# Mutating an antibody Fv against a bacterial cytidine deaminase

Target, bacterial cytidine deaminase (residues unprefixed): MDHDTLIEAARRAREHAYAPYSRFKVGAAVVTHDGRVFEGCNVENGSYGLSNCAERTALFTAIAAGCRPGDFAALAVIGDTPGPIAPCGACRQVMVELGGPALPVVLANLAGARQETTAAQLLPGAFRL

Starting Fv (heavy chain H:, light chain L:, each numbered sequentially): VH: QVQLKQSDAELVKPGASVKISCKASGYDDDRHLMHWVKQKPEQGLDWIGYILPAIDLTKYNEKFKDKVTLTADKSSSTASMHLNSLTSEDSAVYFCKRLGPDDSYWGQGTTLTVSS VL: DILMTQSHKFMSTSVGDRVSITCKASQDINNLSAWYQQKPGRSPKVLIYSASERVTGVPDRFTGSGSGTDFTLTISNVQSEDLTDYFCQQHDMFIDTFGVGTKLELK

Folding the sequences together gives this model.
């Protein structure tokens, strides 16, 4: 699978991040099996528990638009990090639930480094009911 | 059901430019990739590129990047392909296409004839 | 870049026969293969997606199989309207790669 377009969508979304407290901007993009693309960026809050990661923003936007678990073909995440960005634990849990354990995930930085993985590899032994 | 309607056949002279349009109707939003495909007589299908209208993001097959420019008008749900510096090698049927849940939706095709 | 190769540009058959059209991908594409039918003057129509899934309304005589690099479209009990062109495709949302096509002709 060619991930370049999804990474670029995530990069453009990163430019819209609201991150006044950390100044750390993250972008994400998710694509469905029928070719719909949904973008997200992190949105911080002064009460840090109310902040929302880019990955969750993208996935929640897709669900609000009518997507369902199982519809997602790939997710890209990009940030200004020395190597490919790492999602937080909450985002990894959401990726597994909405995208499934086999969801392809591409982690990138602004300098062209990338890592291809899956939701399951990011969160081994994810909680399941 | 999504329907893709393309503009009418074109007859143009070498060196001119042309615009081929593709209007989506039915269920439509600007988050679907719109692909473009070229078919010359008795030849296979040749992928040109796509546009993601929501963010105006394009990707081109390298062989077409100097020939083709893809644009989209979100307000009219219309994608357009601009071909420049036309030669007889550009004579073909051109299709717009997007993915559906379990197949693809294709426009009816636009025949471009480049002739002196 | 992935290449989709259909080794036979033409295949001859008779009405009522069984014919198989093959396609090879240059690298493993799992089950992400599709088969298209195109009649003269018409846009291509998908018959099979995800290697073996028949699109709603496509007759049961069309069967897709394979995974990885080798894919097959089988037409059982060939009808006269089936004597047309068939293309395999890599079914990727970011790249469309097609085989050159196989024309099915009357023997």
């Amino acid at each position: 699978m060619d991930h370049d377009t999804l990474i670029e969508a995530a990069r453009r979304a990163r430019e819209h991040a609201y991150a006044p407290y950390s100044r750390f901007k993250v972008g994400a993009a998710v694509v469905t099996h029928d070719g719909r693309v949904f973008e997200g960026c992190n949105v911080e809050n002064g009460s840090y528990g109310l902040s929302n990661c880019a990955e969750r923003t993208a996935l929640f936007t897709a669900i609000a638009a009518g997507c369902r678990p199982g519809d997602f073909a790939a997710l890209a995440v990009i940030g200004d990090t020395p190597g490919p960005i790492a999602p937080c634990g909450a985002c990894r849990q959401v990726m597994v639930e909405l995208g499934g354990p086999a969801l392809p995930v591409v982690l990138a930085n602004l300098a062209g480094a990338r890592q291809e993985t899956t939701a399951a590899q990011l969160l081994p032994g994810a909680f399941r009911l | 059901q999504v329907q893709l309607k393309q503009s009418d056949a074109e007859l143009v002279k070498p060196g001119a430019s042309v615009k081929i349009s593709c209007k989506a109707s039915g269920y439509d939003d600007d988050r679907h990739l719109m692909h473009w495909v070229k078919q010359k007589p008795e030849q296979g299908l040749d992928w040109i590129g796509y546009i993601l209208p929501a963010i105006d993001l394009t990707k081109y097959n390298e062989k077409f990047k100097d020939k083709v420019t893809l644009t989209a008008d979100k307000s009219s749900s219309t994608a357009s392909m601009h071909l420049n510096s036309l030669t007889s090698e550009d004579s073909a049927v051109y299709f717009c296409k997007r993915l559906g849940p379990d197949d693809s939706y294709w426009g009816q095709g636009t025949t471009l004839t480049v002739s002196s | 870049d992935i290449l989709m190769t259909q080794s036979h540009k033409f295949m001859s058959t008779s009405v009522g026969d069984r014919v198989s059209i093959t396609c090879k991908a240059s690298q493993d594409i799992n089950n992400l293969s599709a088969w298209y039918q195109q009649k003269p003057g018409r846009s291509p129509k998908v018959l099979i997606y995800s290697a073996s899934e028949r699109v709603t309304g496509v007759p049961d005589r069309f069967t897709g199989s394979g995974s990885g690099t080798d894919f097959t479209l089988t037409i059982s009990n060939v009808q006269s309207e089936d004597l047309t062109d068939y293309f395999c495709q890599q079914h990727d949302m970011f790249i469309d790669t097609f085989g050159v096509g196989t024309k099915l002709e009357l023997k």

All structures and effects on binding described here come from computation, and none from measurement.

Step 1. H:Ile55→Glu + H:Pro101→Val. In CDR-H2, H:Ile55 rests against helical Ala9 and makes a backbone hydrogen bond to Arg12, while H:Pro101 in CDR-H3 only grazes Asp34. The pair is predicted to bind far worse, so the starting design remains the incumbent. The variant has no reliable placement on the target, leaving no contacts from which to apportion blame.

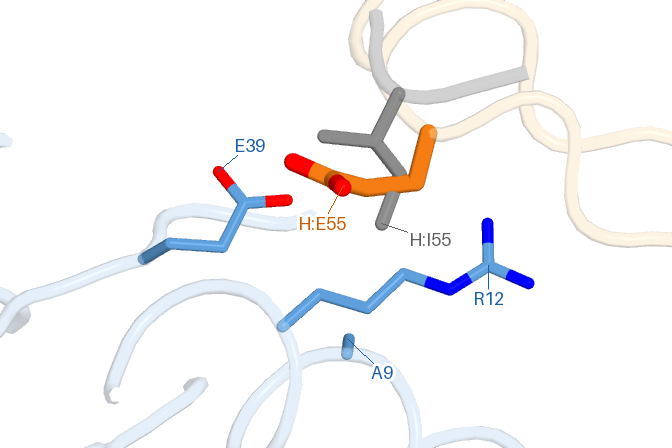
H:Ile55→Glu beside Ala9, Arg12 and Glu39, with the old side chain gray, the new one orange and target residues blue. In every panel, a dashed line is a polar contact in that particular model; the description keeps to bonds found in a majority of the models.

Step 2. H:Arg31→Tyr + L:Phe94→Arg. H:Arg31 in CDR-H1 hydrogen-bonds to the Val37 backbone, lies against Phe38 and forms a salt bridge with Glu39. L:Phe94 in CDR-L3 touches Asp2, Thr5 and Val31. The predicted effect is strongly negative, and no trustworthy complex emerges. Putting a charge against Val31 could be costly, but so could replacing the arginine on the target's strand.

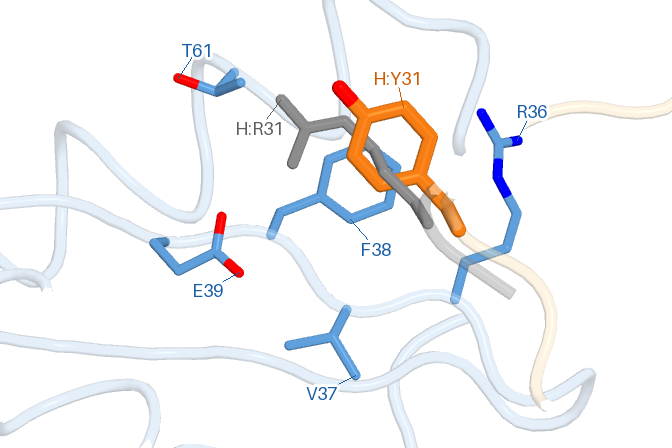
H:Arg31→Tyr, superposed on the incumbent's pose, near Arg36, Val37, Phe38 and Glu39.

Step 3. H:Asp29→Phe + L:Phe94→Tyr. H:Asp29 in CDR-H1 makes a salt bridge with Arg36, and L:Phe94 sits between the target's N-terminus and Val31. This variant is a much poorer predicted binder, with an uncertain binding mode. Phenylalanine cannot keep the ion pair, though that loss cannot be separated from the effect of the tyrosine's added hydroxyl.

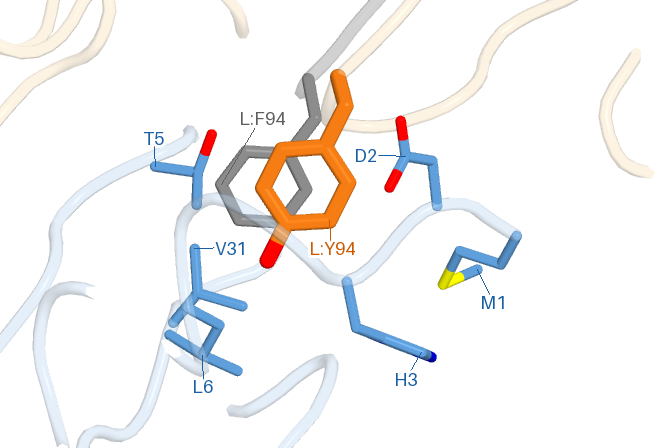
L:Phe94→Tyr among Met1, Asp2, His3, Thr5, Leu6 and Val31.

Step 4. H:Leu33→Phe + L:Ile95→Val. H:Leu33 in CDR-H1 pairs its main chain with that of Gly35, and L:Ile95 in CDR-L3 leans on Asp2. The combination is computed to be highly unfavorable, and the Fv finds no dependable position. A bulky ring might disturb the close backbone approach to Gly35, but the valine may also contribute.

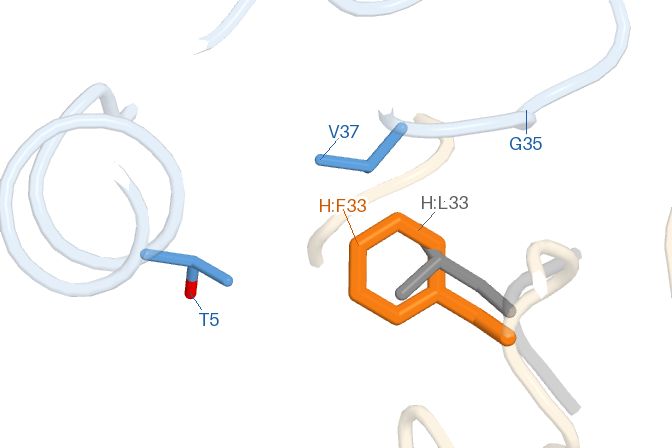
H:Leu33→Phe near Thr5, Gly35 and Val37.

Step 5. H:Leu57→Asp + L:Phe94→Tyr. H:Leu57 in CDR-H2 lies along the helix at Thr5 and Glu8, and L:Phe94 meets Thr5 too, along with Asp2 and Val31. We expect a far weaker binder, again without a credible docked structure. Aspartate would bring negative charge toward Glu8 and remove nonpolar cover from the helix. That is a plausible cause, although the tyrosine is shared with step 3.

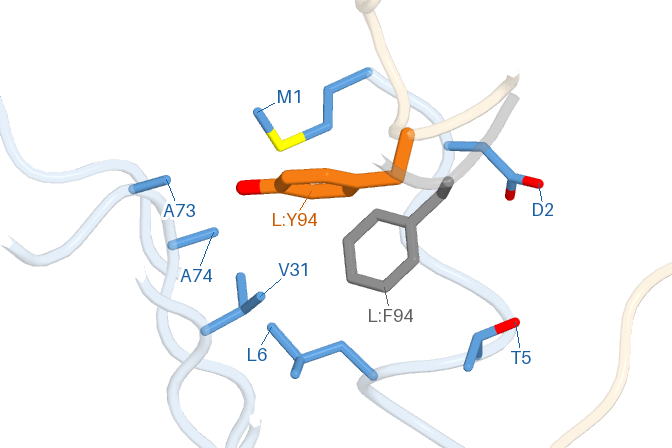
L:Phe94→Tyr, overlaid on the incumbent's pose, near Met1, Asp2, Thr5, Leu6 and Val31.

Step 6. H:Ile55→Val + H:Pro101→Glu. These again replace the isoleucine beside Ala9 and Arg12 and the proline skimming Asp34. The variant is predicted to bind worse, and the starting design stands. Its placement is too uncertain to interpret, but a glutamate close to Asp34 could be repelled, and valine offers the helix less surface.

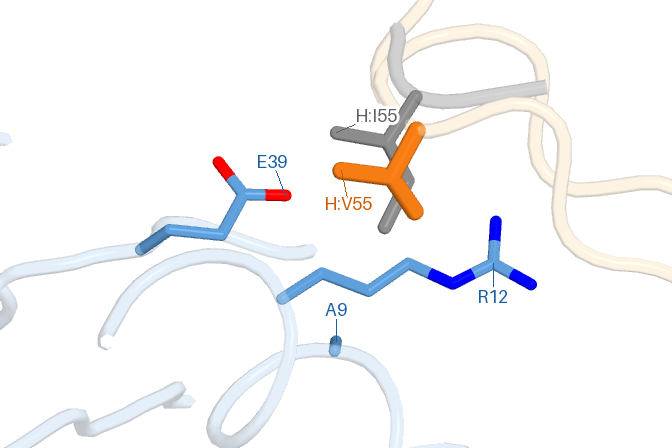
H:Ile55→Val beside Ala9, Arg12 and Glu39.

Step 7. L:Met93→Pro. This CDR-L3 methionine contacts the strand residues Val31 and Ala73. The proline variant is a better predicted binder and becomes the incumbent. Its ring keeps Val31 and picks up Met1, while the Ala73 contact drops out. Proline probably suits this nonpolar patch because it is compact and stiffens the loop, and as the sole mutation it earns the credit.

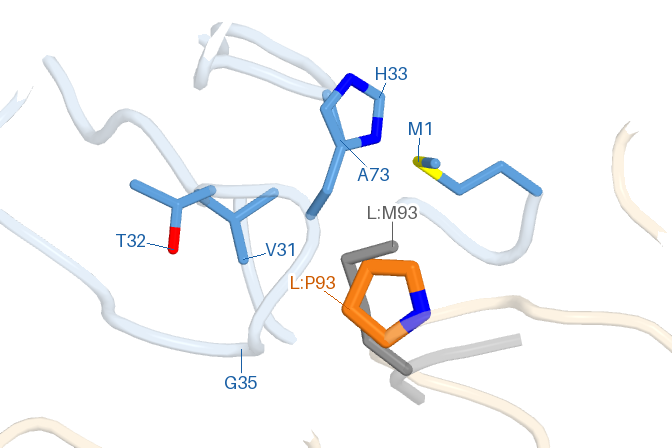
L:Met93→Pro with Met1, Val31, His33 and Ala73.

Step 8. H:Leu99→His. The CDR-H3 leucine rests on Asp34, in a target loop. Predicted binding is essentially unchanged, so the incumbent stays. Histidine keeps that contact and adds a hydrogen bond to the His33 backbone, and H:Pro101 settles against Asp34. The new bond may merely repay the cost of taking a polar group out of water.

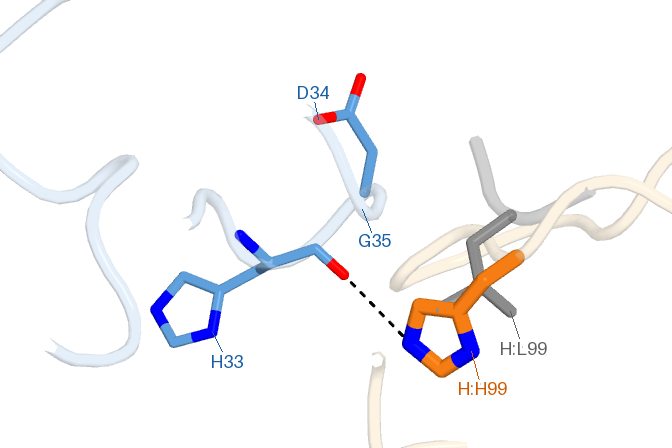
H:Leu99→His beside His33, Asp34 and Gly35.

Step 9. H:Leu33→Asn. In the incumbent, this leucine both lies against Gly35 and shares a main-chain hydrogen bond with it. The mutation is computed to be unfavorable and is dropped. Asparagine hardly reaches Gly35 and the hydrogen bond is gone, although H:Arg31 gains contact with Arg36. Leucine's shape apparently helps hold the backbones together, which would also fit the phenylalanine result in step 4.

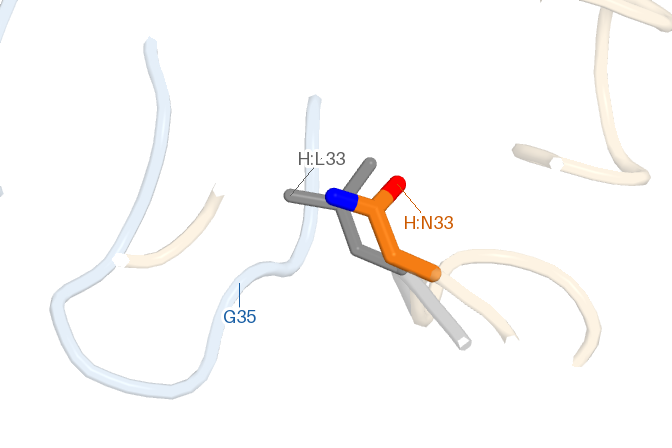
H:Leu33→Asn next to Gly35.

Step 10. H:Arg31→His + L:Pro93→Val. The arginine engages Val37, Phe38 and Glu39, and the proline touches Met1 and Val31. The predicted effect is negative, and neither mutation is kept. Histidine preserves the Val37 hydrogen bonds and lies against Arg36 and Phe38, but has no salt bridge to Glu39. Valine trades the proline's partners for His33, while H:Leu57 gains Ala9 and Arg12. Leaving the nonpolar patch may explain the decline, though the histidine could share responsibility.

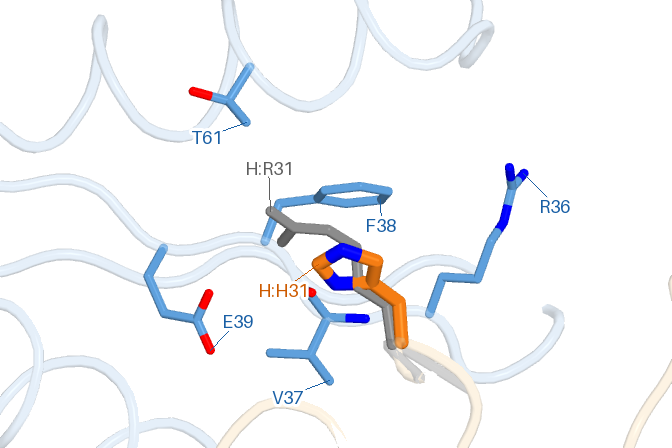
H:Arg31→His along Arg36, Val37, Phe38 and Glu39.

Step 11. H:Gly100→Tyr + H:Pro101→Lys. Both CDR-H3 residues make only glancing contact with Asp34. The double mutant is expected to be a stronger binder and takes over as incumbent. The tyrosine remains marginal to the interface, but H:Lys101 makes a backbone hydrogen bond to Asp34. H:His32 also closes onto Asp34 and Gly35, hydrogen-bonding to the Asp34 main chain. A firmer hold on this acidic loop seems to outweigh H:Arg31 losing its Glu39 salt bridge and part of its bonding to Val37. Which mutation matters more is unresolved.

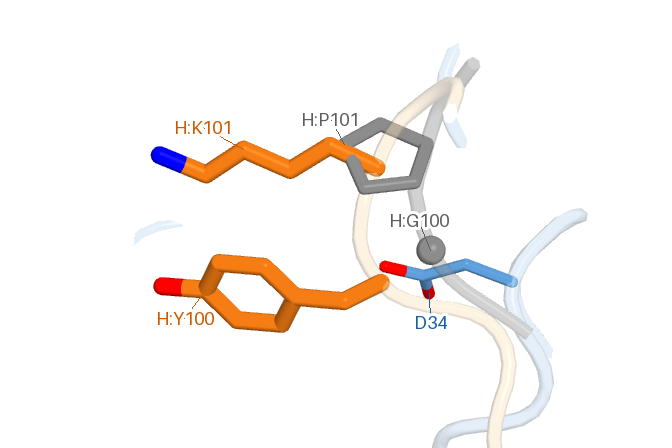
H:Gly100→Tyr + H:Pro101→Lys near Asp34.

Step 12. H:Ile55→Glu + H:Leu99→Lys. The isoleucine still touches Ala9 and bonds to Arg12, and the leucine sits on Asp34. This design is predicted to bind better, and both mutations carry forward. H:Glu55 keeps the backbone hydrogen bond and adds a salt bridge to Arg12, though it also presses against the like-charged Glu39. H:Lys99 retains the Asp34 contact, and H:Leu57 reaches Arg12. Charge complementarity at either site could be responsible. The same glutamate appeared in step 1, so that loss presumably reflects the accompanying valine or the earlier background.

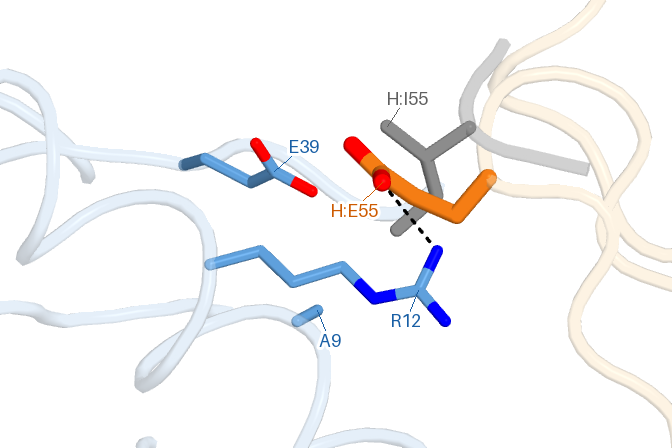
H:Ile55→Glu with Ala9, Arg12 and Glu39.

Step 13. H:Ala54→Lys + L:Ile95→Ser. H:Ala54 in CDR-H2 has no persistent partner on the target, whereas L:Ile95 touches Asp2. The pair is computed to be favorable, giving a new incumbent. H:Lys54 forms a salt bridge with Glu39, the serine makes no lasting contact, and H:Lys59 loses a salt bridge to Asp4. The new lysine is the likelier contributor, since it pairs with the carboxylate that H:Arg31 released and may ease the repulsion from H:Glu55, but it is not tested alone.

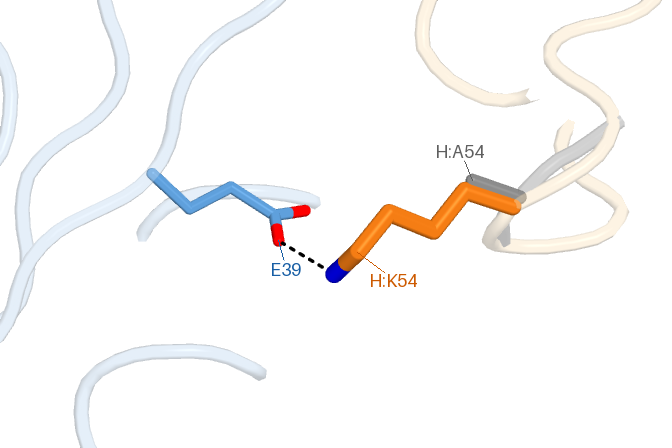
H:Ala54→Lys near Glu39.

Step 14. H:Tyr50→Trp + L:Phe94→Leu. H:Tyr50 in CDR-H2 lies against Thr5 and hydrogen-bonds to it, and L:Phe94 now nestles among Met1, Thr5, Leu6 and Val31. The result is a much poorer predicted binder, and the incumbent holds. Tryptophan touches Thr5 without the hydrogen bond, and leucine keeps only Met1. Elsewhere, H:Glu55 loses its Arg12 salt bridge and H:Leu57 its Arg12 contact, while H:Lys59 gains Thr5 and L:Pro93 gains His33. An underfilled pocket and the missing bond could both loosen the hold on the helix.

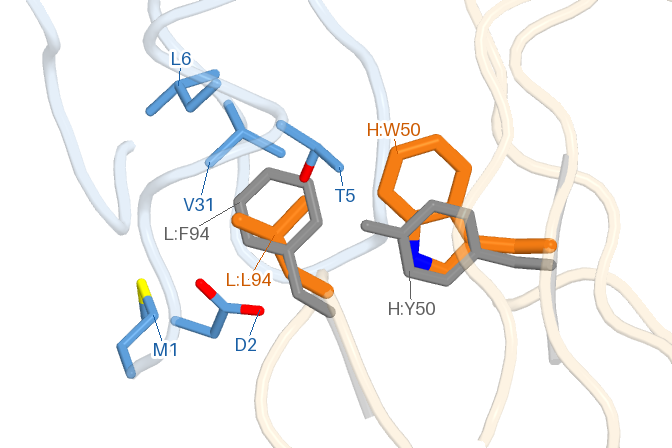
H:Tyr50→Trp + L:Phe94→Leu around Met1, Thr5, Leu6 and Val31.

Step 15. H:Tyr50→His + L:Phe94→Tyr. The same residues are replaced, the tyrosine bonded to Thr5 and the phenylalanine between the helix and Val31. The predicted effect is about neutral, so the incumbent is retained. Histidine preserves both the contact and the hydrogen bond with Thr5. L:Tyr94 keeps Met1, Leu6 and Val31, exchanges Thr5 for Asp2 and His3, and hydrogen-bonds to His3. Nearby gains and losses, such as H:Lys59 regaining Asp4 but no longer leaning on Asp2, appear to cancel. Tyrosine can evidently fit here, so the losses in steps 3 and 5 may stem from the partner mutations or the earlier background.

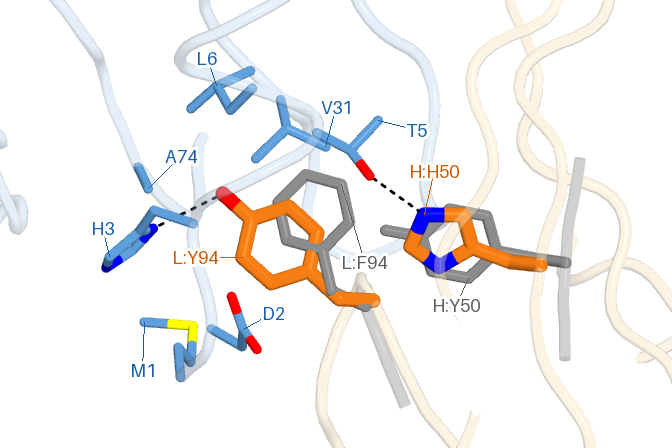
H:Tyr50→His + L:Phe94→Tyr around Met1, Asp2, His3, Thr5, Leu6 and Val31.

The best design is the one from step 13, a far better predicted binder than the start, with a confidently modelled interface. It carries H:Ala54→Lys + H:Ile55→Glu + H:Leu99→Lys + H:Gly100→Tyr + H:Pro101→Lys + L:Met93→Pro + L:Ile95→Ser.

Final sequence: VH: QVQLKQSDAELVKPGASVKISCKASGYDDDRHLMHWVKQKPEQGLDWIGYILPKEDLTKYNEKFKDKVTLTADKSSSTASMHLNSLTSEDSAVYFCKRKYKDDSYWGQGTTLTVSS VL: DILMTQSHKFMSTSVGDRVSITCKASQDINNLSAWYQQKPGRSPKVLIYSASERVTGVPDRFTGSGSGTDFTLTISNVQSEDLTDYFCQQHDPFSDTFGVGTKLELK

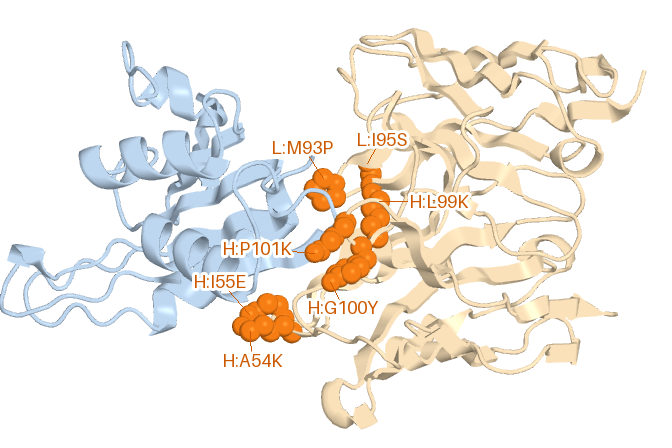
The final complex, with the target pale blue, the binder pale orange and side chains that differ from the start as orange spheres.

Against this target, the predictions favor main-chain pairing with the strand at Gly35 and Val37, supplied by H:Leu33 and H:Arg31, with H:His32 holding the adjoining loop. The nonpolar patch around Met1, Leu6 and Val31 is best served by proline at L:93 and an aromatic ring at L:94. On the helix, Thr5 appears to want a hydrogen-bonding ring at H:50, either tyrosine or histidine, with H:Leu57 covering the surface from Thr5 to Arg12.

Around that core, the favored designs match the target's charges: H:Glu55 at Arg12, H:Lys54 at Glu39, H:Lys59 at Asp2, and H:Lys99 and H:Lys101 near Asp34. L:95 can apparently give up its contact.

The predictions argue against asparagine at H:33 and, less directly, against phenylalanine there, acidic residues at H:57 or H:101, tryptophan at H:50, and leucine or arginine at L:94. Apart from the asparagine, these warnings come from paired mutations, as does the support for the new charges, and H:Glu55 shows how much such a verdict can depend on context.